User: Which surface does this nanobody cover on its target, the mRNA interferase RelE/StbE from Eubacteriales?

Target: MREVDAVRYSKAAQKFIKKQDAKERNRIKKAIEDNLKHVPATGDIKPLAGFFDGRKRLQIGSIRIIFKYDKDNHLLILSILDIGNRGDIYK

Starting nanobody: QVQLVESGGGLVQAGDSLRLSCAASGRTSRVQQLGWFRQAPGKERERVASIDVRGSITDYADSVKGRFTISRDNAKRTLYLQMNTLKPEDTAVYYCAAAFSSNRKYWGQGTQVTVSS

Predicted structure:
């Protein structure tokens, strides 16, 4: 199991997080730390159809986190591409 | 059904720039991601760049990051690839591609880019 070297958040993900109260922001943060900041990822994960880049989603209750891993000069990067409520994204 | 037609390829010298275009026609409403791929002789086709239709998230292969830029013009239904600081290693047939929510993929016929030293 390898820890990621950095996390990058899309503008859409940042916007969603800012709209949440502190409890939900902490829940999202903990889910990312516990499940995604290492390879292989853990949790309720499925690949997303209709993309060329191998992105996946992590489901946490009503929240869906869209992510992928990238490499940059030997660094393993977790990219958080989108966060939203189930049914509001990638229906 | 969607049709993708690439243009703008050609022979250029190392260090030159080139802009590829891809015109999309047909039913594009369910396209989720657009991309550029390339295939050099004797190699497998590789993803060069992609752009999400919703949210405009872009992604690039490491070999082109910082040199190539993918973009869209929604009014013209056109996808672009701006290729700066071209290297001989960029020589390939470049393909426009679309991925649908159904996971169906469509490909253009390709345009040749040749970069001489």
């Amino acid at each position: 199991m390898r820890e990621v070297d950095a996390v990058r958040y899309s503008k859409a993900a940042q916007k969603f997080i800012k709209k949440q109260d502190a409890k939900e922001r902490n829940r999202i943060k903990k889910a990312i730390e516990d499940n995604l900041k290492h390879v292989p990822a853990t949790g309720d994960i499925k690949p997303l159809a209709g993309f060329f880049d191998g992105r996946k989603r992590l489901q946490i209750g009503s929240i869906r986190i869209i992510f992928k891993y990238d490499k940059d000069n030997h660094l393993l990067i977790l990219s958080i591409l989108d966060i939203g409520n189930r049914g509001d994204i990638y229906k | 059904q969607v049709q993708l037609v690439e243009s703008g390829g050609g022979l250029v010298q190392a260090g030159d720039s080139l802009r590829l275009s891809c015109a999309a026609s047909g039913r594009t409403s369910r396209v989720q991601q657009l991309g550029w791929f390339r295939q050099a002789p004797g190699k497998e086709r590789e993803r060069v760049a992609s752009i999400d239709v919703r949210g405009s998230i872009t992604d690039y292969a490491d070999s082109v990051k910082g040199r190539f830029t993918i973009s869209r013009d929604n009014a013209k239904r056109t996808l672009y690839l701006q290729m700066n600081t071209l290297k001989p290693e960029d020589t390939a047939v470049y393909y426009c591609a679309a991925a649908f929510s159904s996971n169906r993929k469509y490909w253009g016929q390709g345009t040749q880019v040749t970069v001489s030293s």

Model: It covers the target loop from A49 to R55, which includes F51 and F52, and reaches the strand residues K68 and L81. Numbering runs sequentially along each chain, without an antibody scheme. All structures and binding outcomes here are computed, and none is measured. Each design is built on the current lead and compared with it, beginning with the starting nanobody.

User: Does D52→Y, in the binder's CDR2, leave predicted binding intact?

Model: No, it impairs it severely. The aspartate forms a salt bridge with target R55, despite lying near the like-charged target D53. Tyrosine yields no reliable pose, plausibly because it removes the charge and adds bulk.

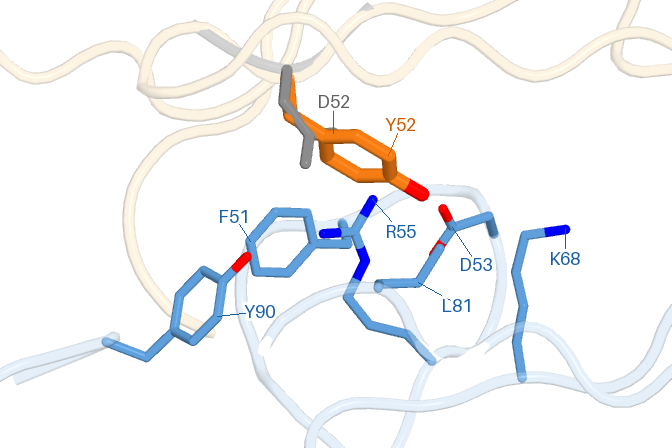
D52→Y overlaid on the earlier pose near target F51, D53 and R55, with the old side chain gray, the new one orange and target residues blue. These views use one predicted model apiece and draw its polar contacts as dashes; the description keeps to bonds found in a majority of the models.

User: How's binding affected by S101→K in CDR3?

Model: It isn't, really, in the prediction. Serine grazes target A49, and lysine only brushes A49, G50 and K91, while binder W107 loses contact with target F52. The position seems peripheral, and serine stays.

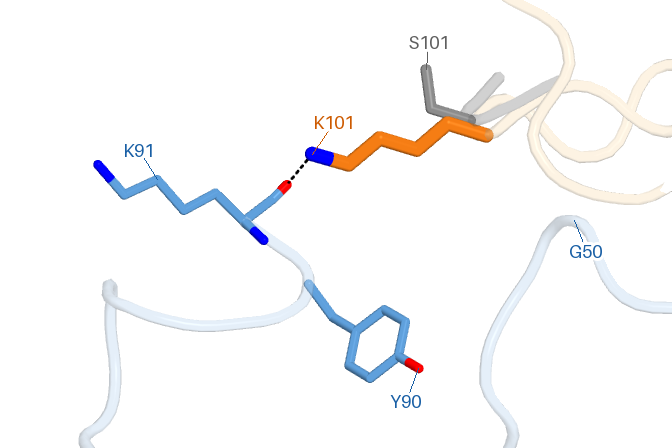
S101→K with target G50, Y90 and K91.

User: Does N103→G, also in CDR3, represent an improvement?

Model: No; predicted binding is neither better nor worse. Asparagine rests against target A49 and hydrogen-bonds to the G50 backbone, whereas glycine hardly reaches either. Binder D62 also comes near the like-charged target D72. The asparagine's contacts look dispensable, but the lead is unchanged.

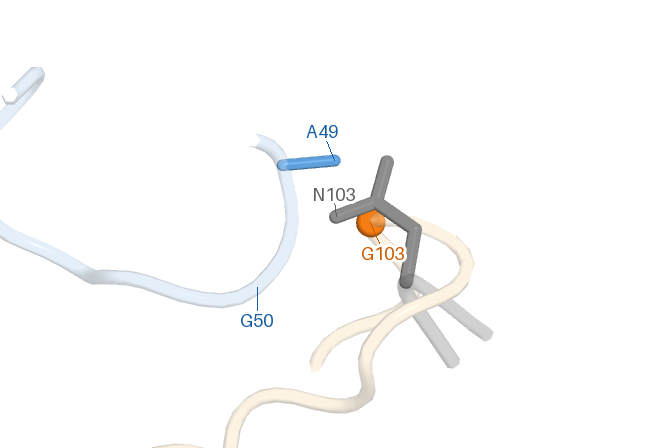
N103→G beside target A49 and G50.

User: With Q32→F in CDR1, would you call the result a stronger or weaker binder?

Model: Much weaker, as modelled. Glutamine hydrogen-bonds to the backbone of target A49 and G50 and lies against G50 and F51. With phenylalanine, no convincing complex emerges. A rigid ring cannot make those bonds and may fit the loop poorly.

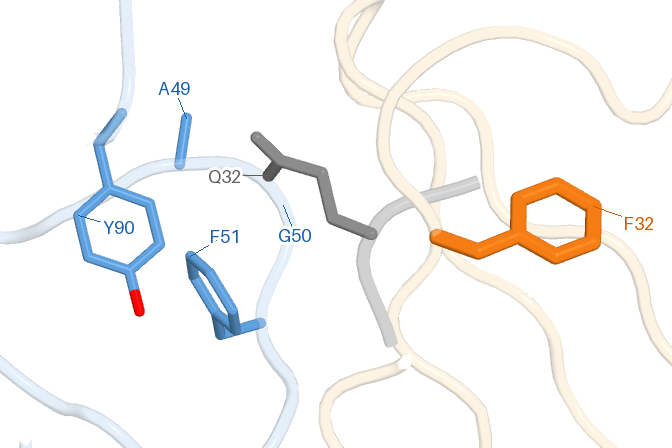
Q32→F overlaid on the earlier pose near target A49, G50, F51 and Y90.

User: Does D52→N leave binding intact?

Model: No, predicted binding falls sharply, and the binder's placement becomes uncertain. Asparagine is about the size of aspartate but cannot form its salt bridge with target R55, which suggests that the charge itself matters.

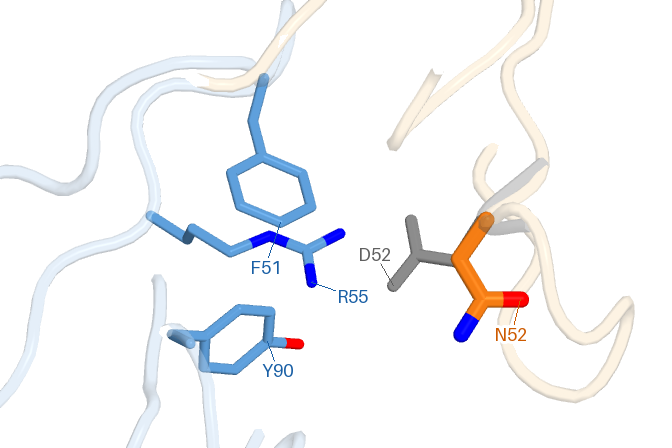
D52→N overlaid on the earlier pose near target F51, R55 and Y90.

User: How's binding affected by D59→W in CDR2?

Model: Very negatively, in the prediction. The aspartate pairs with target K68, although target D70 is close by. Tryptophan gives no dependable pose, perhaps because a large neutral ring suits this charged patch badly.

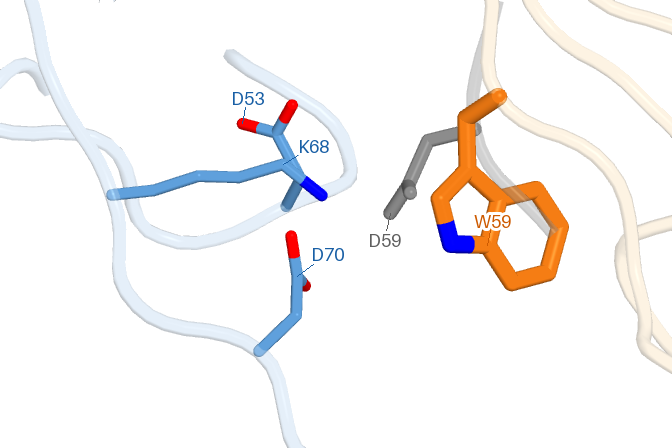
D59→W with target D53, K68 and D70.

User: Does G55→L in CDR2 represent an improvement?

Model: Yes, a predicted improvement. Glycine has no lasting contact with the target, while leucine settles against target D82. Next door, binder R54 gains a salt bridge with D82 and a hydrogen bond to target Y90. Leucine may both add contact and help position that arginine. This design becomes the current lead.

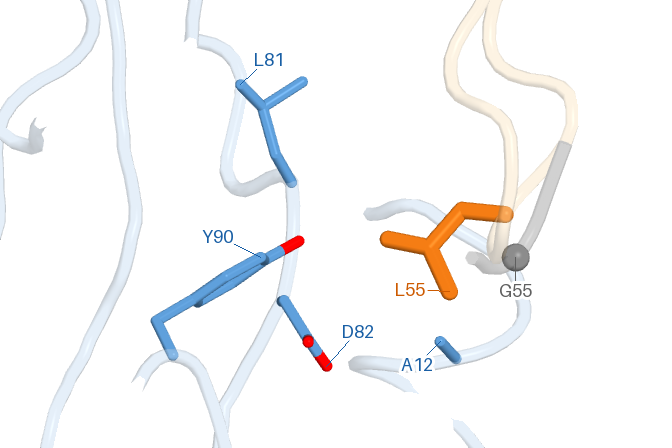
G55→L among target A12, L81, D82 and Y90.

User: Would G35→L in CDR1 make a stronger or weaker binder?

Model: Far weaker, by the prediction. Glycine only skims target F52, and leucine leaves no trustworthy pose. The absence of a side chain probably makes room for the target's ring.

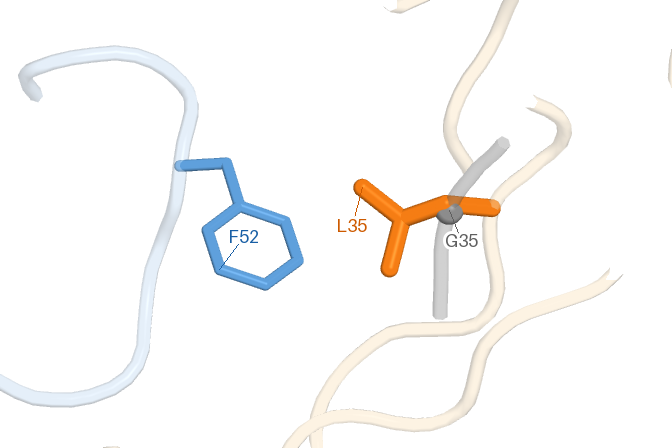
G35→L next to target F52.

User: Does Q32→V leave binding intact?

Model: No, it impairs predicted binding. Valine still meets target F51 but cannot make glutamine's hydrogen bonds to the A49 and G50 backbone. Binder K105 picks up a bond to target A49, but binder R54, A99 and W107 lose contacts with target Y90, G50 and F52, respectively. Nonpolar contact alone seems insufficient here.

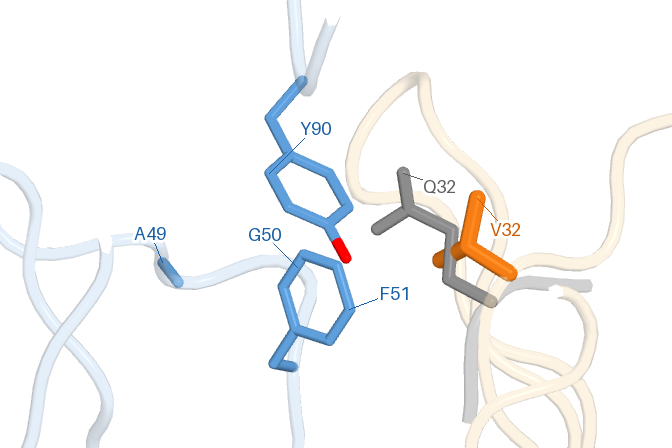
Q32→V with target A49, G50, F51 and Y90.

User: How's binding affected by Q32→R?

Model: Positively, as computed. Arginine keeps the backbone bond to target A49, gives up the one to G50, and lies along G50, F51 and Y90. Binder R54 trades its bond to target Y90 for contact with I89. A longer side chain that still donates hydrogen bonds apparently covers this surface better. R32 joins L55 in the current lead.

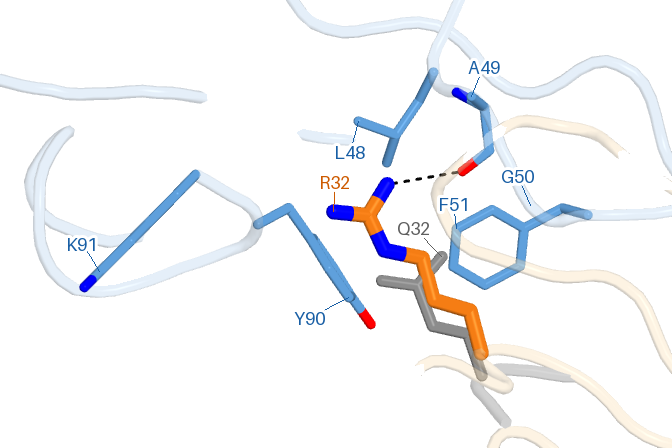
Q32→R near target A49, G50, F51 and Y90.

User: Does R32→F represent an improvement?

Model: No, a large predicted regression. Arginine's bond to target A49 and its contacts with G50, F51 and Y90 give way to an unresolved pose. Even with aromatic neighbors on the target, this position appears to need a flexible donor.

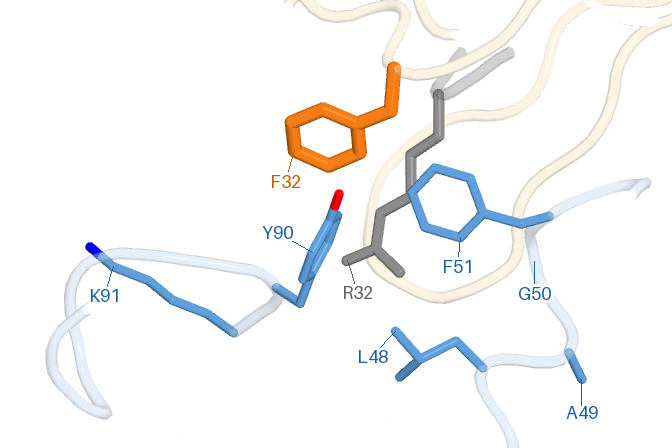
R32→F near target A49, G50, F51 and Y90.

User: If D52→N were made in this lead, would the binder be stronger or weaker?

Model: Much weaker again, in the model. Without the aspartate that pairs with target R55, no credible pose is found. The gains at binder positions 32 and 55 do not seem to compensate.

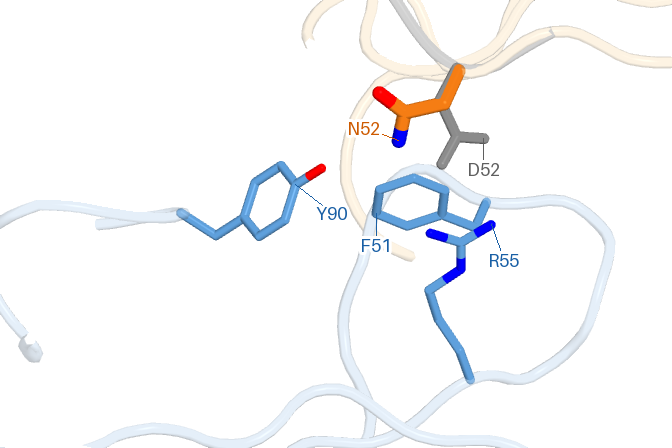
D52→N overlaid on the preceding lead's pose near target F51, R55 and Y90.

User: Does Q33→D in CDR1 leave binding intact?

Model: Yes, and it is predicted to improve it. Both residues touch target F51 and F52 and hydrogen-bond to the F52 backbone, so their own contacts don't explain the gain. Elsewhere, binder R47 and S50 now meet target F52, with R47 also bonding to its backbone, while binder W107 lets go. The shorter side chain may let that ring seat differently. The current lead now carries R32, D33 and L55.

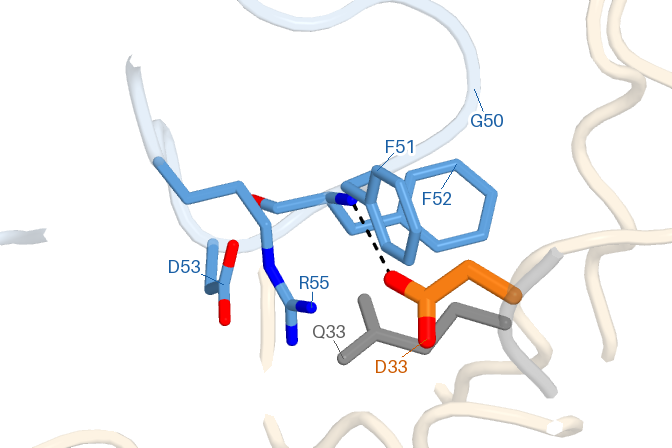
Q33→D with target F51, F52, D53 and R55.

User: How's binding affected by S101→A?

Model: Hardly at all, according to the prediction. Alanine grazes target A49 just as serine does, so the hydroxyl seems to contribute little. The lead keeps serine.

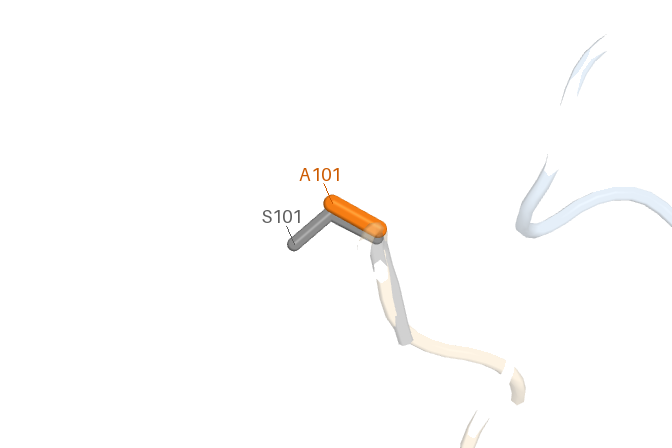
S101→A, with no target residue close enough to be drawn.

User: Does D52→L represent an improvement?

Model: No, a steep predicted regression. In this lead, the aspartate presses against target F51 and R55 and keeps its salt bridge. Leucine could offer nonpolar contact but no charge, and it produces no reliable complex, like tyrosine and asparagine.

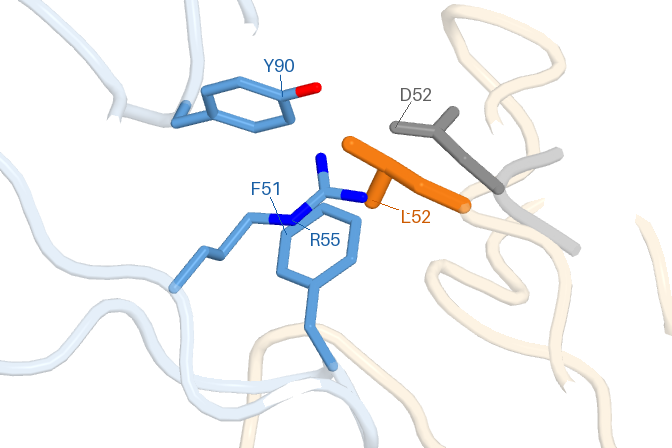
D52→L overlaid on the earlier pose near target F51, R55 and Y90.

User: Would you call the CDR2 variant R54→I stronger or weaker?

Model: Far weaker, as predicted. Arginine forms a salt bridge with target D82, whereas isoleucine holds no consistent contact with the target. Both reach and positive charge probably count here.

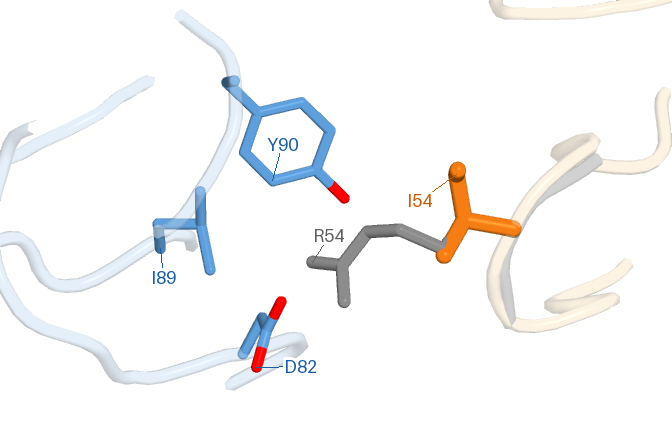
R54→I with target D82, I89 and Y90.

User: Does D59→P leave binding intact?

Model: No, it impairs modelled binding. Proline keeps the contact with target D53 but loses K68 and the salt bridge. Binder R47 also loses its bond to the target F52 backbone, and binder D52 its close packing with target R55. As with tryptophan, any relief from repulsion by target D70 seems not to repay the lost pairing.

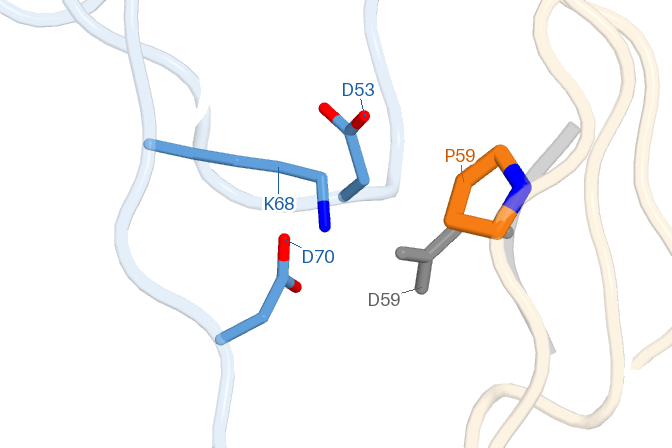
D59→P with target D53, K68 and D70.

User: How's binding affected by S50→R in CDR2?

Model: Very negatively, as computed. Serine sits against target F52, and arginine leaves the pose undetermined. A long, charged side chain likely crowds the space around that ring.

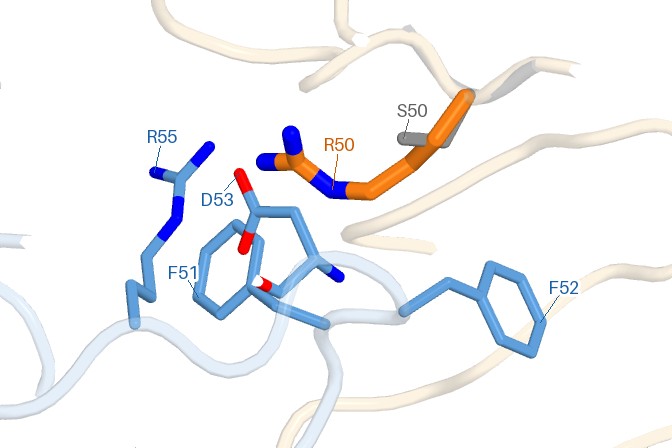
S50→R overlaid on the earlier pose near target F51, F52, D53 and R55.

User: Does D33→L represent an improvement?

Model: No, a major predicted regression. Aspartate contacts target F51 and F52 and bonds to the F52 backbone; with leucine, no dependable pose appears. Glutamine and aspartate both make that bond, so a polar side chain seems necessary.

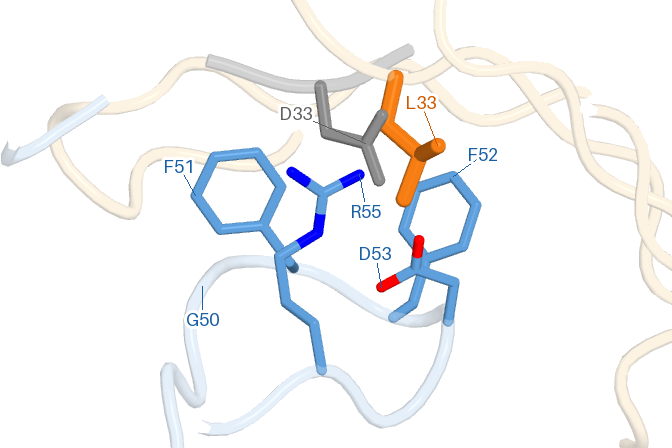
D33→L with target F51, F52, D53 and R55.

User: Which design comes out best overall?

Model: The one carrying Q32→R/Q33→D/G55→L. It is predicted to bind far better than the starting nanobody, with a confidently modelled interface.

Final nanobody: QVQLVESGGGLVQAGDSLRLSCAASGRTSRVRDLGWFRQAPGKERERVASIDVRLSITDYADSVKGRFTISRDNAKRTLYLQMNTLKPEDTAVYYCAAAFSSNRKYWGQGTQVTVSS

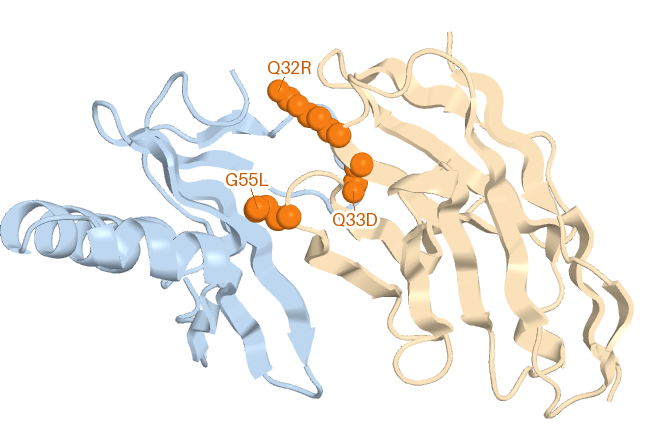
The whole final complex, with the target pale blue, the binder pale orange and the side chains that differ from the start as orange spheres.

User: What does this target want from a binder?

Model: The predictions favor a pocket around target F52, lined by binder D33, F37, R47, S50, A97, A99 and K105, with binder positions 35 and 50 kept small. Along the same target loop, they favor side chains that can hydrogen-bond to its backbone: a long donor at binder position 32, where arginine does best, and a polar residue at 33, where aspartate does.

In CDR2, they favor three salt bridges: binder D52 with target R55, binder R54 with target D82, and binder D59 with target K68. Binder L55 adds contact with target A12 and D82. Binder positions 101 and 103 tolerate the substitutions tried, without predicted gain.

The changes to avoid, on these predictions, are neutralizing any of those three charged binder residues, crowding the pocket, and putting nonpolar side chains at binder positions 32 or 33, however inviting the target's nearby aromatic rings look.